User: Which surface of the target does this nanobody cover? The target is the PTS EIIA type-4 domain of the transcriptional regulatory protein DagR from Salmonella typhimurium.

Target: DCGVILIAHGATTATSQAQYVNRVLERELFSAIDMPFEQSVHDTLETLTQMIQTRQYRRLILLVDIGSLIHFGSTISKLFQIDVLLMPNITLTSLLEVGLDLSYETSDLPQLTALLQSKNIPCQLCTPQQENGGKVL

Starting nanobody: EVQLVESGGGLVQPGGSLTLSCAASGFTFSIYIMAWYRQAPGKKRELVAGVFPSGFRTYMDSVKGRFTISRDNAKNSVYLQMNSLRAEDTAVYYCAALNGERPEENYWGQGTLVTVSS

Co-folded model of the target and the binder:
Amino acid sequence: DCGVILIAHGATTATSQAQYVNRVLERELFSAIDMPFEQSVHDTLETLTQMIQTRQYRRLILLVDIGSLIHFGSTISKLFQIDVLLMPNITLTSLLEVGLDLSYETSDLPQLTALLQSKNIPCQLCTPQQENGGKVL
Amino acid sequence: EVQLVESGGGLVQPGGSLTLSCAASGFTFSIYIMAWYRQAPGKKRELVAGVFPSGFRTYMDSVKGRFTISRDNAKNSVYLQMNSLRAEDTAVYYCAALNGERPEENYWGQGTLVTVSS
Repeated sequence: DCGVILIAHGATTATSQAQYVNRVLERELFSAIDMPFEQSVHDTLETLTQMIQTRQYRRLILLVDIGSLIHFGSTISKLFQIDVLLMPNITLTSLLEVGLDLSYETSDLPQLTALLQSKNIPCQLCTPQQENGGKVL
Repeated sequence: EVQLVESGGGLVQPGGSLTLSCAASGFTFSIYIMAWYRQAPGKKRELVAGVFPSGFRTYMDSVKGRFTISRDNAKNSVYLQMNSLRAEDTAVYYCAALNGERPEENYWGQGTLVTVSS
């Protein structure tokens, strides 16, 4: 019930990286969403939403490479009312580094967040209660 | 000034129907994800249904087949048609507008009460 989803710019970037790292880990850990040039941020968010709904994730680890994708964590957390651990600036090297930790530690996102931060790995736990600038009218 | 104004809440018998409306202004409605949330006493707020600018819709499992979300970009409005209502659907229903890229530009309405009771 915890999703591990990589989103990356490029027609096959996330898919290729996820396939490589899953093979190295001998586990189908990472799912991938590719964001080709023509695909908007909203289209990508829609694809992510479909995946979360279809797979019924109750927690999410979301790995993104660059740009406004860093805000998907808080958006998804509020939309689905789940905790989302956001990991920005992901590269193939950083996926390999964190892949072992993610293989063993997906059941307690606050504890995993603390572990990754103690290793100076950028990440942010987004929760539904967190105030990220939204306004009650 | 940004506004989200919910209406249509009320008292209804089990098995009945109700339509909630949310009129929006002060932002570019057509690019926002519009959603209905609900919160029953003593419970956490939960997503009921959402509709993307593309028209893609998502629903919580317990309302699939009974509730329909729709939007009218010309009227800057989002609707929730609730059919086959159950006591468990009793809650305050909130309209929400989610930006997707800039969470500081997310907006929440004040809510409208729906009571399903014999």

Advisor: It covers two helical stretches of the target, around H42 to Q53 and H71 to L79, and the tail ending at L137. CDR2 lies against the first stretch, CDR3 reaches the second, and framework residues meet both the second stretch and the tail. Numbering runs sequentially along each chain, without an antibody scheme. All structures and binding effects here are computed, and none is measured.

User: Does G to T at position 100 make the binder a weaker or stronger partner?

Advisor: Stronger, the model predicts. In CDR3, glycine only grazes the target, whereas threonine rests against target L45 and T75 and forms a backbone hydrogen bond to T75. Filling that space may outweigh the loss of two hydrogen bonds to target H42. The edit is kept.

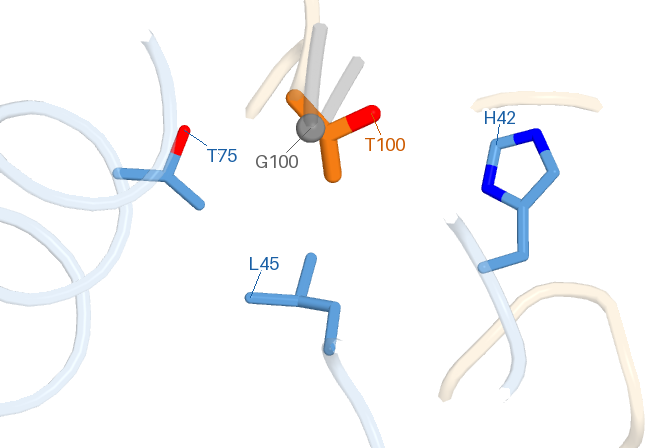
G to T at position 100 beside target H42, L45 and T75, with the old side chain gray, the new one orange and target residues blue. Throughout, dashed lines are the polar contacts of just the one model drawn; some don't hold up in repeat predictions, and the text doesn't count them.

User: After Y to N at position 59 and L to W at position 98, does it bind more or less avidly?

Advisor: Less avidly than the best design so far, by prediction, so both are dropped. Position 59 in CDR2 keeps its backbone hydrogen bond to target Q53, and W98 in CDR3 meets target K78 and L79 as leucine does. However, binder Y37 loses its bond to K78, and binder L47 and F52 lose L79. Tryptophan may crowd its neighbours, though neither edit is tested alone.

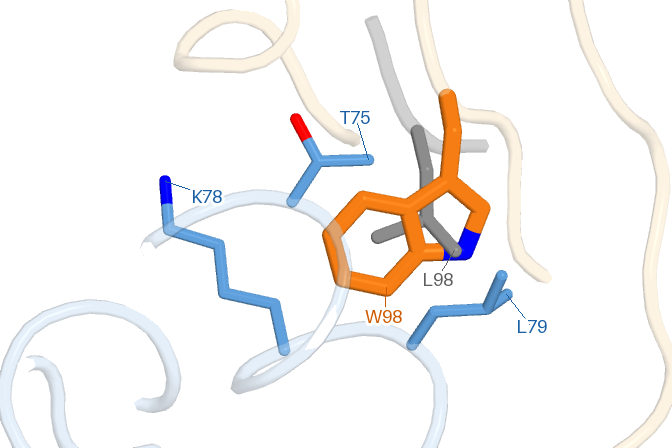
L to W at position 98, with target T75, K78 and L79.

User: Is binding gained or reduced with T to I at position 58?

Advisor: Gained, in the model. This CDR2 threonine lies against target T49 only, while isoleucine also reaches Q53, L79 and F80. A larger nonpolar side chain plausibly suits that leucine and phenylalanine. I58 joins T100 in the best design so far.

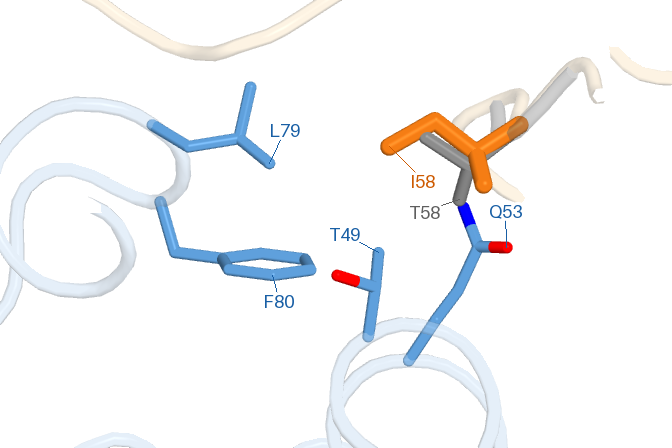
T to I at position 58, with target T49, Q53, L79 and F80.

User: Is the variant with F to Q at position 52 and F to E at position 56 a weaker or stronger partner?

Advisor: Weaker, as predicted, and it adopts a different pose. The two CDR2 rings together cover target L45, E46, T49, Q50 and L79. Binder Q52 merely brushes L45 and T75, and E56 sits against target H42. Lost nonpolar surface or an acid introduced near target E46 could be responsible. Neither edit stays.

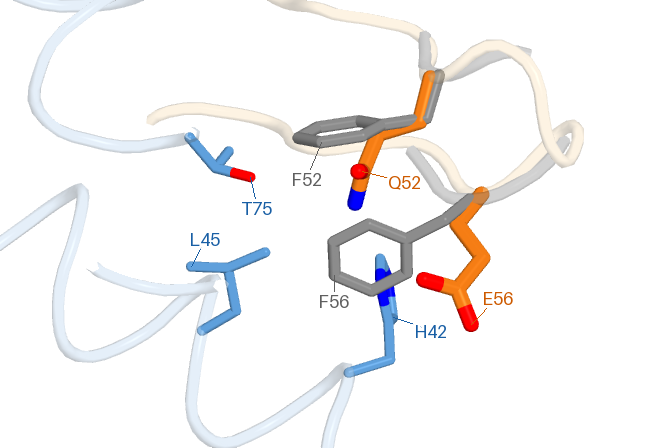
F to Q at position 52 and F to E at position 56, with target H42, L45 and T75 and the old binder laid onto the new pose.

User: After T to S at position 100 and E to D at position 101, is binding more or less avid?

Advisor: More avid, the prediction says. Serine gives up threonine's packing but retains the backbone bond to target T75. Next door, glutamate hardly reaches target H42, while the shorter aspartate hydrogen-bonds to it. Binder L98 and P103 also settle against T75. The credit belongs to the pair, and both carry forward.

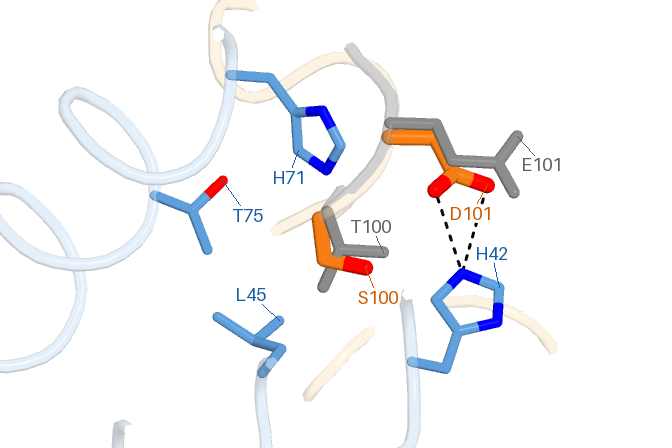
T to S at position 100 and E to D at position 101, with target H42, L45, H71 and T75.

User: Is binding gained or reduced with F to M at position 56?

Advisor: Neither; predicted binding is about the same. Methionine covers target E46, T49 and Q50 just as phenylalanine does, suggesting that an aromatic ring is unnecessary here. The best design so far keeps F56.

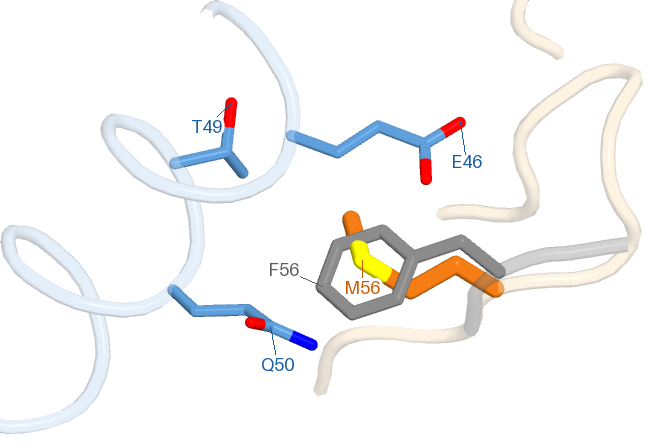
F to M at position 56, with target E46, T49 and Q50.

User: Does Y to N at position 32 make a weaker or stronger partner?

Advisor: Apparently neither, in the model. This CDR1 position has no lasting target contact with either side chain. New framework contacts near target Q130 and N132 bring no evident benefit, and the edit is set aside.

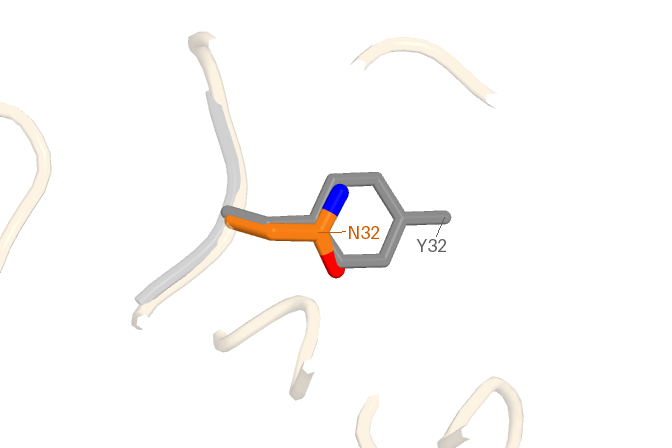
Y to N at position 32, with no target residue close enough to draw.

User: After S to F at position 100 and E to W at position 105, does it bind more or less avidly?

Advisor: Far less avidly, by prediction. F100 keeps the backbone bond to target T75 and presses against H42 and L45, but binder L98 loses target T75 and K78. Position 105, also in CDR3, goes from no stable contact to skimming the target's tail. The added bulk may unseat the loop, though either ring could be responsible. Both are dropped.

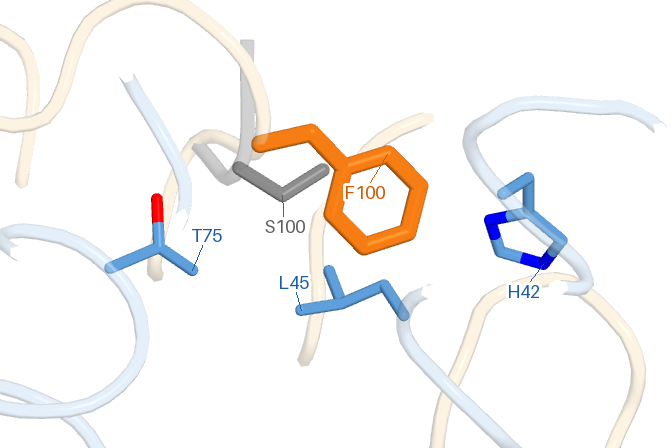
S to F at position 100, with target H42, L45 and T75.

User: Is binding gained or reduced with D to H at position 101?

Advisor: Reduced, as modelled. Aspartate's hydrogen bond to target H42 gives way to a glancing contact. The histidine ring probably fits less well beside H42 than the small acid, so D101 stays.

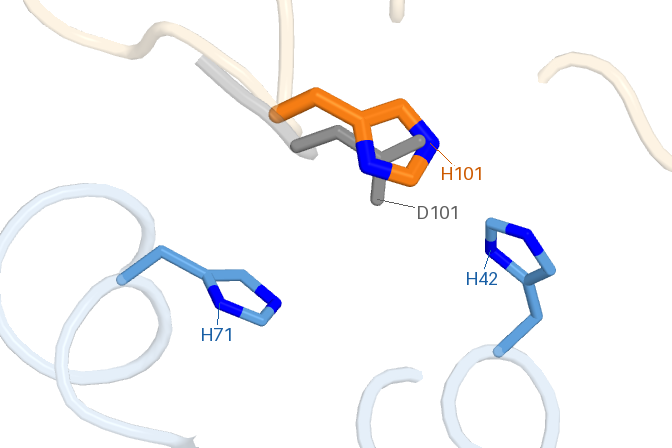
D to H at position 101, with target H42 and H71.

User: Take I to E at position 31, E to R at position 104 and N to A at position 106. Is that a weaker or stronger partner?

Advisor: Neither, the model suggests. Position 31 in CDR1 makes no stable contact before or after. In CDR3, position 104 swaps a faint contact with target E131 for one with K78, and alanine loosens the contact of position 106 with K78. These sites seem peripheral, and none of the edits is kept.

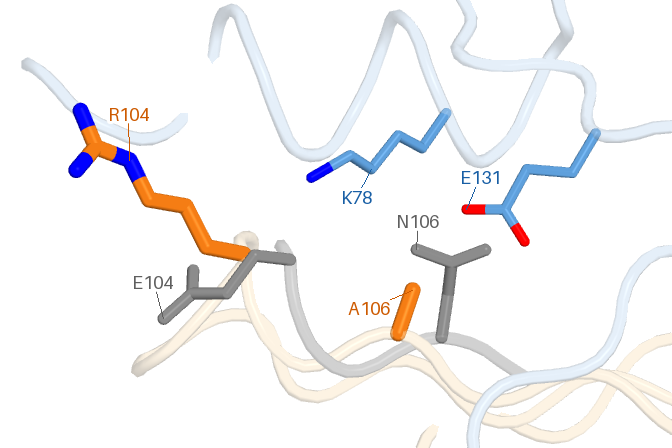
N to A at position 106 and E to R at position 104, with target K78 and E131.

User: After F to L at position 52, is binding more or less avid?

Advisor: Less avid, it is predicted. Phenylalanine spans target L45, E46, T49 and L79, bridging both helical stretches, while leucine holds only E46. Binder F56 and I58 also lose target T49. Being nonpolar is apparently insufficient without the ring's breadth, and F52 stays.

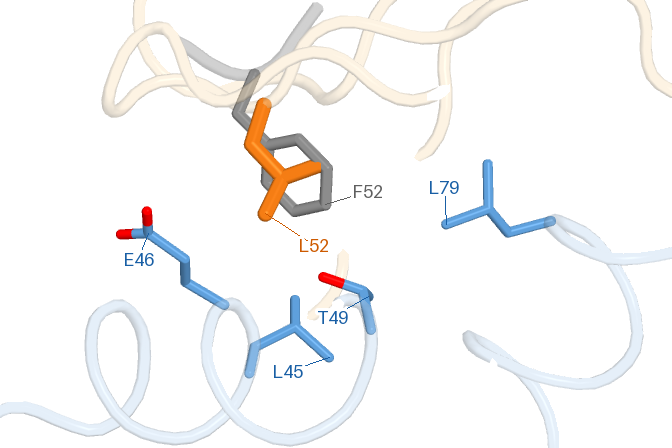
F to L at position 52, with target L45, E46, T49 and L79.

User: Is binding gained or reduced with F to H at position 52?

Advisor: Greatly reduced, in the prediction. Histidine loses phenylalanine's packing and only grazes target T75. The pose shifts, and binder S54 trades its hydrogen bond with target E46 for one with H42. A smaller, polar ring seems poorly suited to the space between the target's leucines. The edit is dropped.

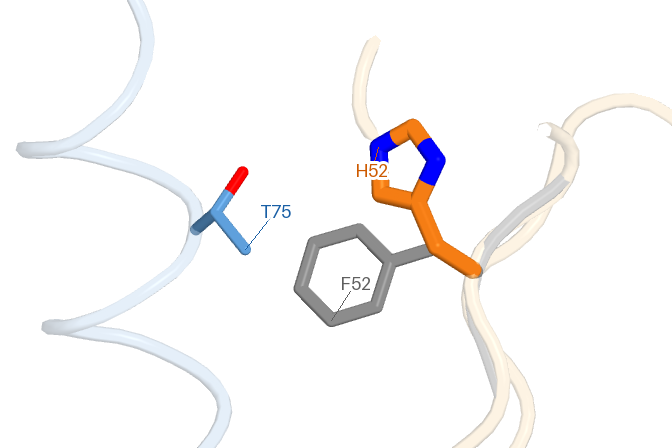
F to H at position 52, with target T75 and the old binder laid onto the new pose.

User: Do S to Y at position 54 and S to T at position 100 make a weaker or stronger partner?

Advisor: Much weaker, as computed. S54 in CDR2 hydrogen-bonds to target E46, whereas tyrosine finds no lasting contact. T100 rests on target T75 without serine's backbone bond. The pose shifts, and binder F52 loses target E46 and T49. Since an earlier variant accommodates T100, tyrosine is the likelier cause, but it is not isolated. Neither is kept.

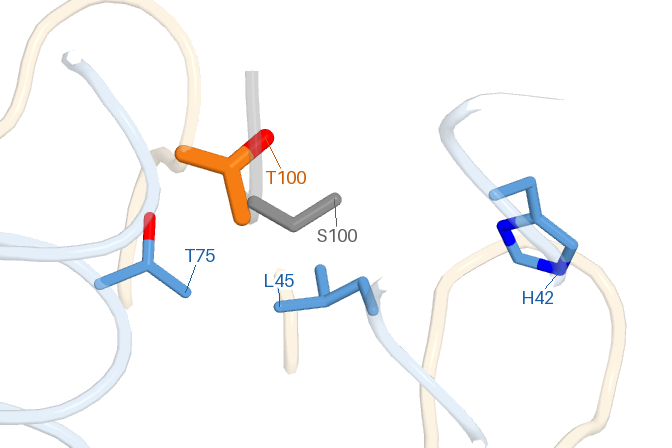
S to T at position 100, with target H42, L45 and T75.

User: After Y to N at position 32, F to M at position 56 and N to S at position 106, does it bind more or less avidly?

Advisor: More avidly, the model indicates. Position 32 remains off the interface, M56 retains target E46, T49 and Q50, and S106 exchanges packing against target K78 for light contact with K78 and the tail. The first two edits are neutral singly, which points to S106 or the combination, but the contacts offer no clear explanation. All three enter the best design so far.

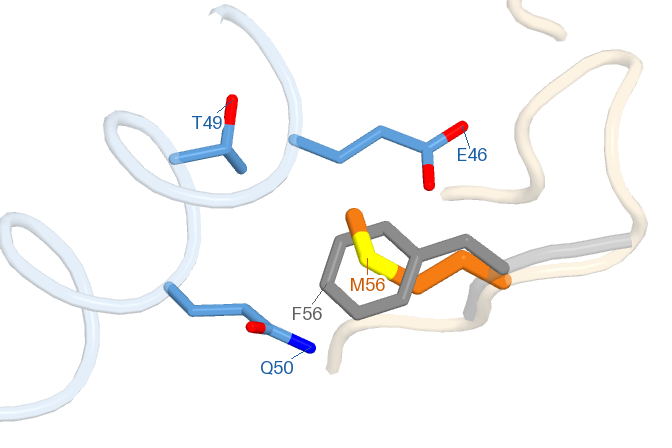
F to M at position 56, with target E46, T49 and Q50.

User: Is binding gained or reduced with D to L at position 101 and S to Y at position 106?

Advisor: Neither; it is expected to stay level. Leucine replaces the hydrogen bond to target H42 with packing, while tyrosine lies along target K78 and bonds to its backbone. A loss and a gain may cancel, or both edits may be neutral. Neither carries forward.

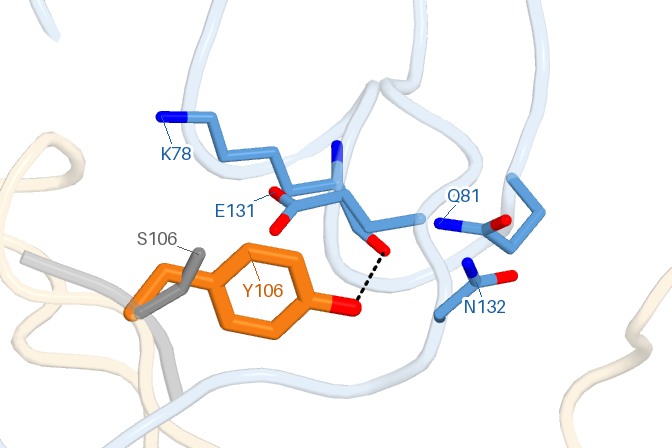
S to Y at position 106, with target K78, Q81, E131 and N132.

User: Does S to N at position 100 give a weaker or stronger partner?

Advisor: Apparently neither, by prediction. Where serine offers a backbone bond to target T75, asparagine touches L45, F72 and T75 and hydrogen-bonds to H71 and T75. Binder D101 loses its bond to target H42, however, which may offset the additions. S100 stays.

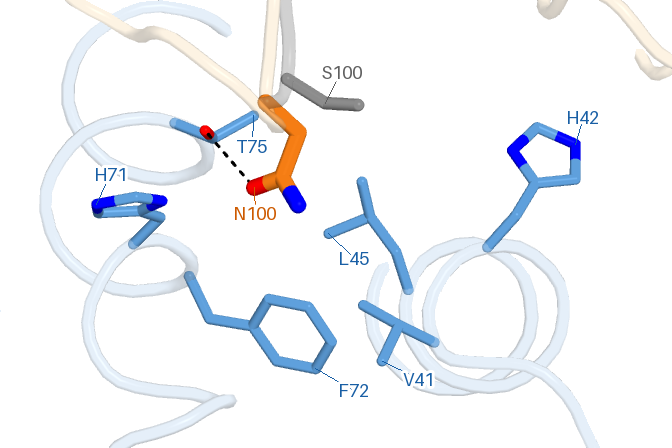
S to N at position 100, with target V41, H42, L45, H71, F72 and T75.

User: After I to G at position 58, is binding more or less avid?

Advisor: Less avid, in the model. Isoleucine covers target T49, Q53, L79 and F80, while glycine scarcely reaches Q53. Together with the threonine comparison, this suggests that the site rewards nonpolar bulk. I58 stays.

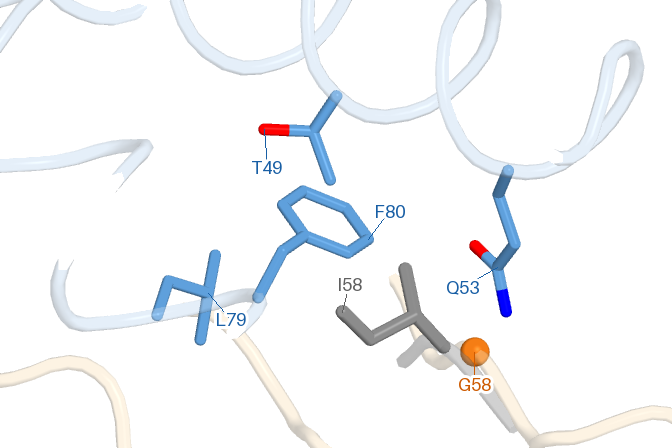
I to G at position 58, with target T49, Q53, L79 and F80.

User: Which design is best overall?

Advisor: The one that differs from the start by N32, M56, I58, S100, D101 and S106. It is predicted to bind far better than the starting nanobody, and its interface is modelled with confidence.

Its sequence: EVQLVESGGGLVQPGGSLTLSCAASGFTFSINIMAWYRQAPGKKRELVAGVFPSGMRIYMDSVKGRFTISRDNAKNSVYLQMNSLRAEDTAVYYCAALNSDRPEESYWGQGTLVTVSS

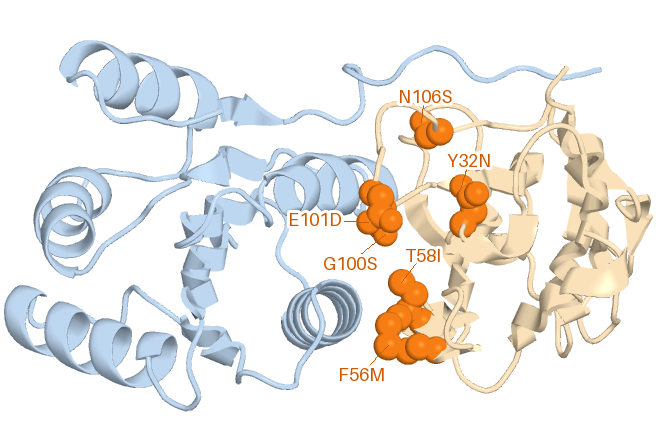
The whole final complex, with the target pale blue, the binder pale orange and side chains that differ from the start as orange spheres.

User: What does this target want from a binder?

Advisor: The predictions favor a nonpolar CDR2 face across the target's helices. That means phenylalanine at binder position 52 to bridge target L45 and L79, isoleucine at 58 to reach L79 and F80, and methionine or phenylalanine at 56. Beside them, the small binder S54 hydrogen-bonds to target E46, while binder Y37, L47 and L98 surround target L79.

In CDR3, they favor a modest polar side chain at 100, such as serine or asparagine, against target T75, and aspartate over histidine at 101, facing target H42. Binder positions 31, 32, 104 and 106 appear more tolerant.

They argue against smaller or polar replacements at 52 and against glycine or threonine at 58. Large aromatic residues at 54, 98, 100 or 105 also look risky, although that evidence comes only from paired edits.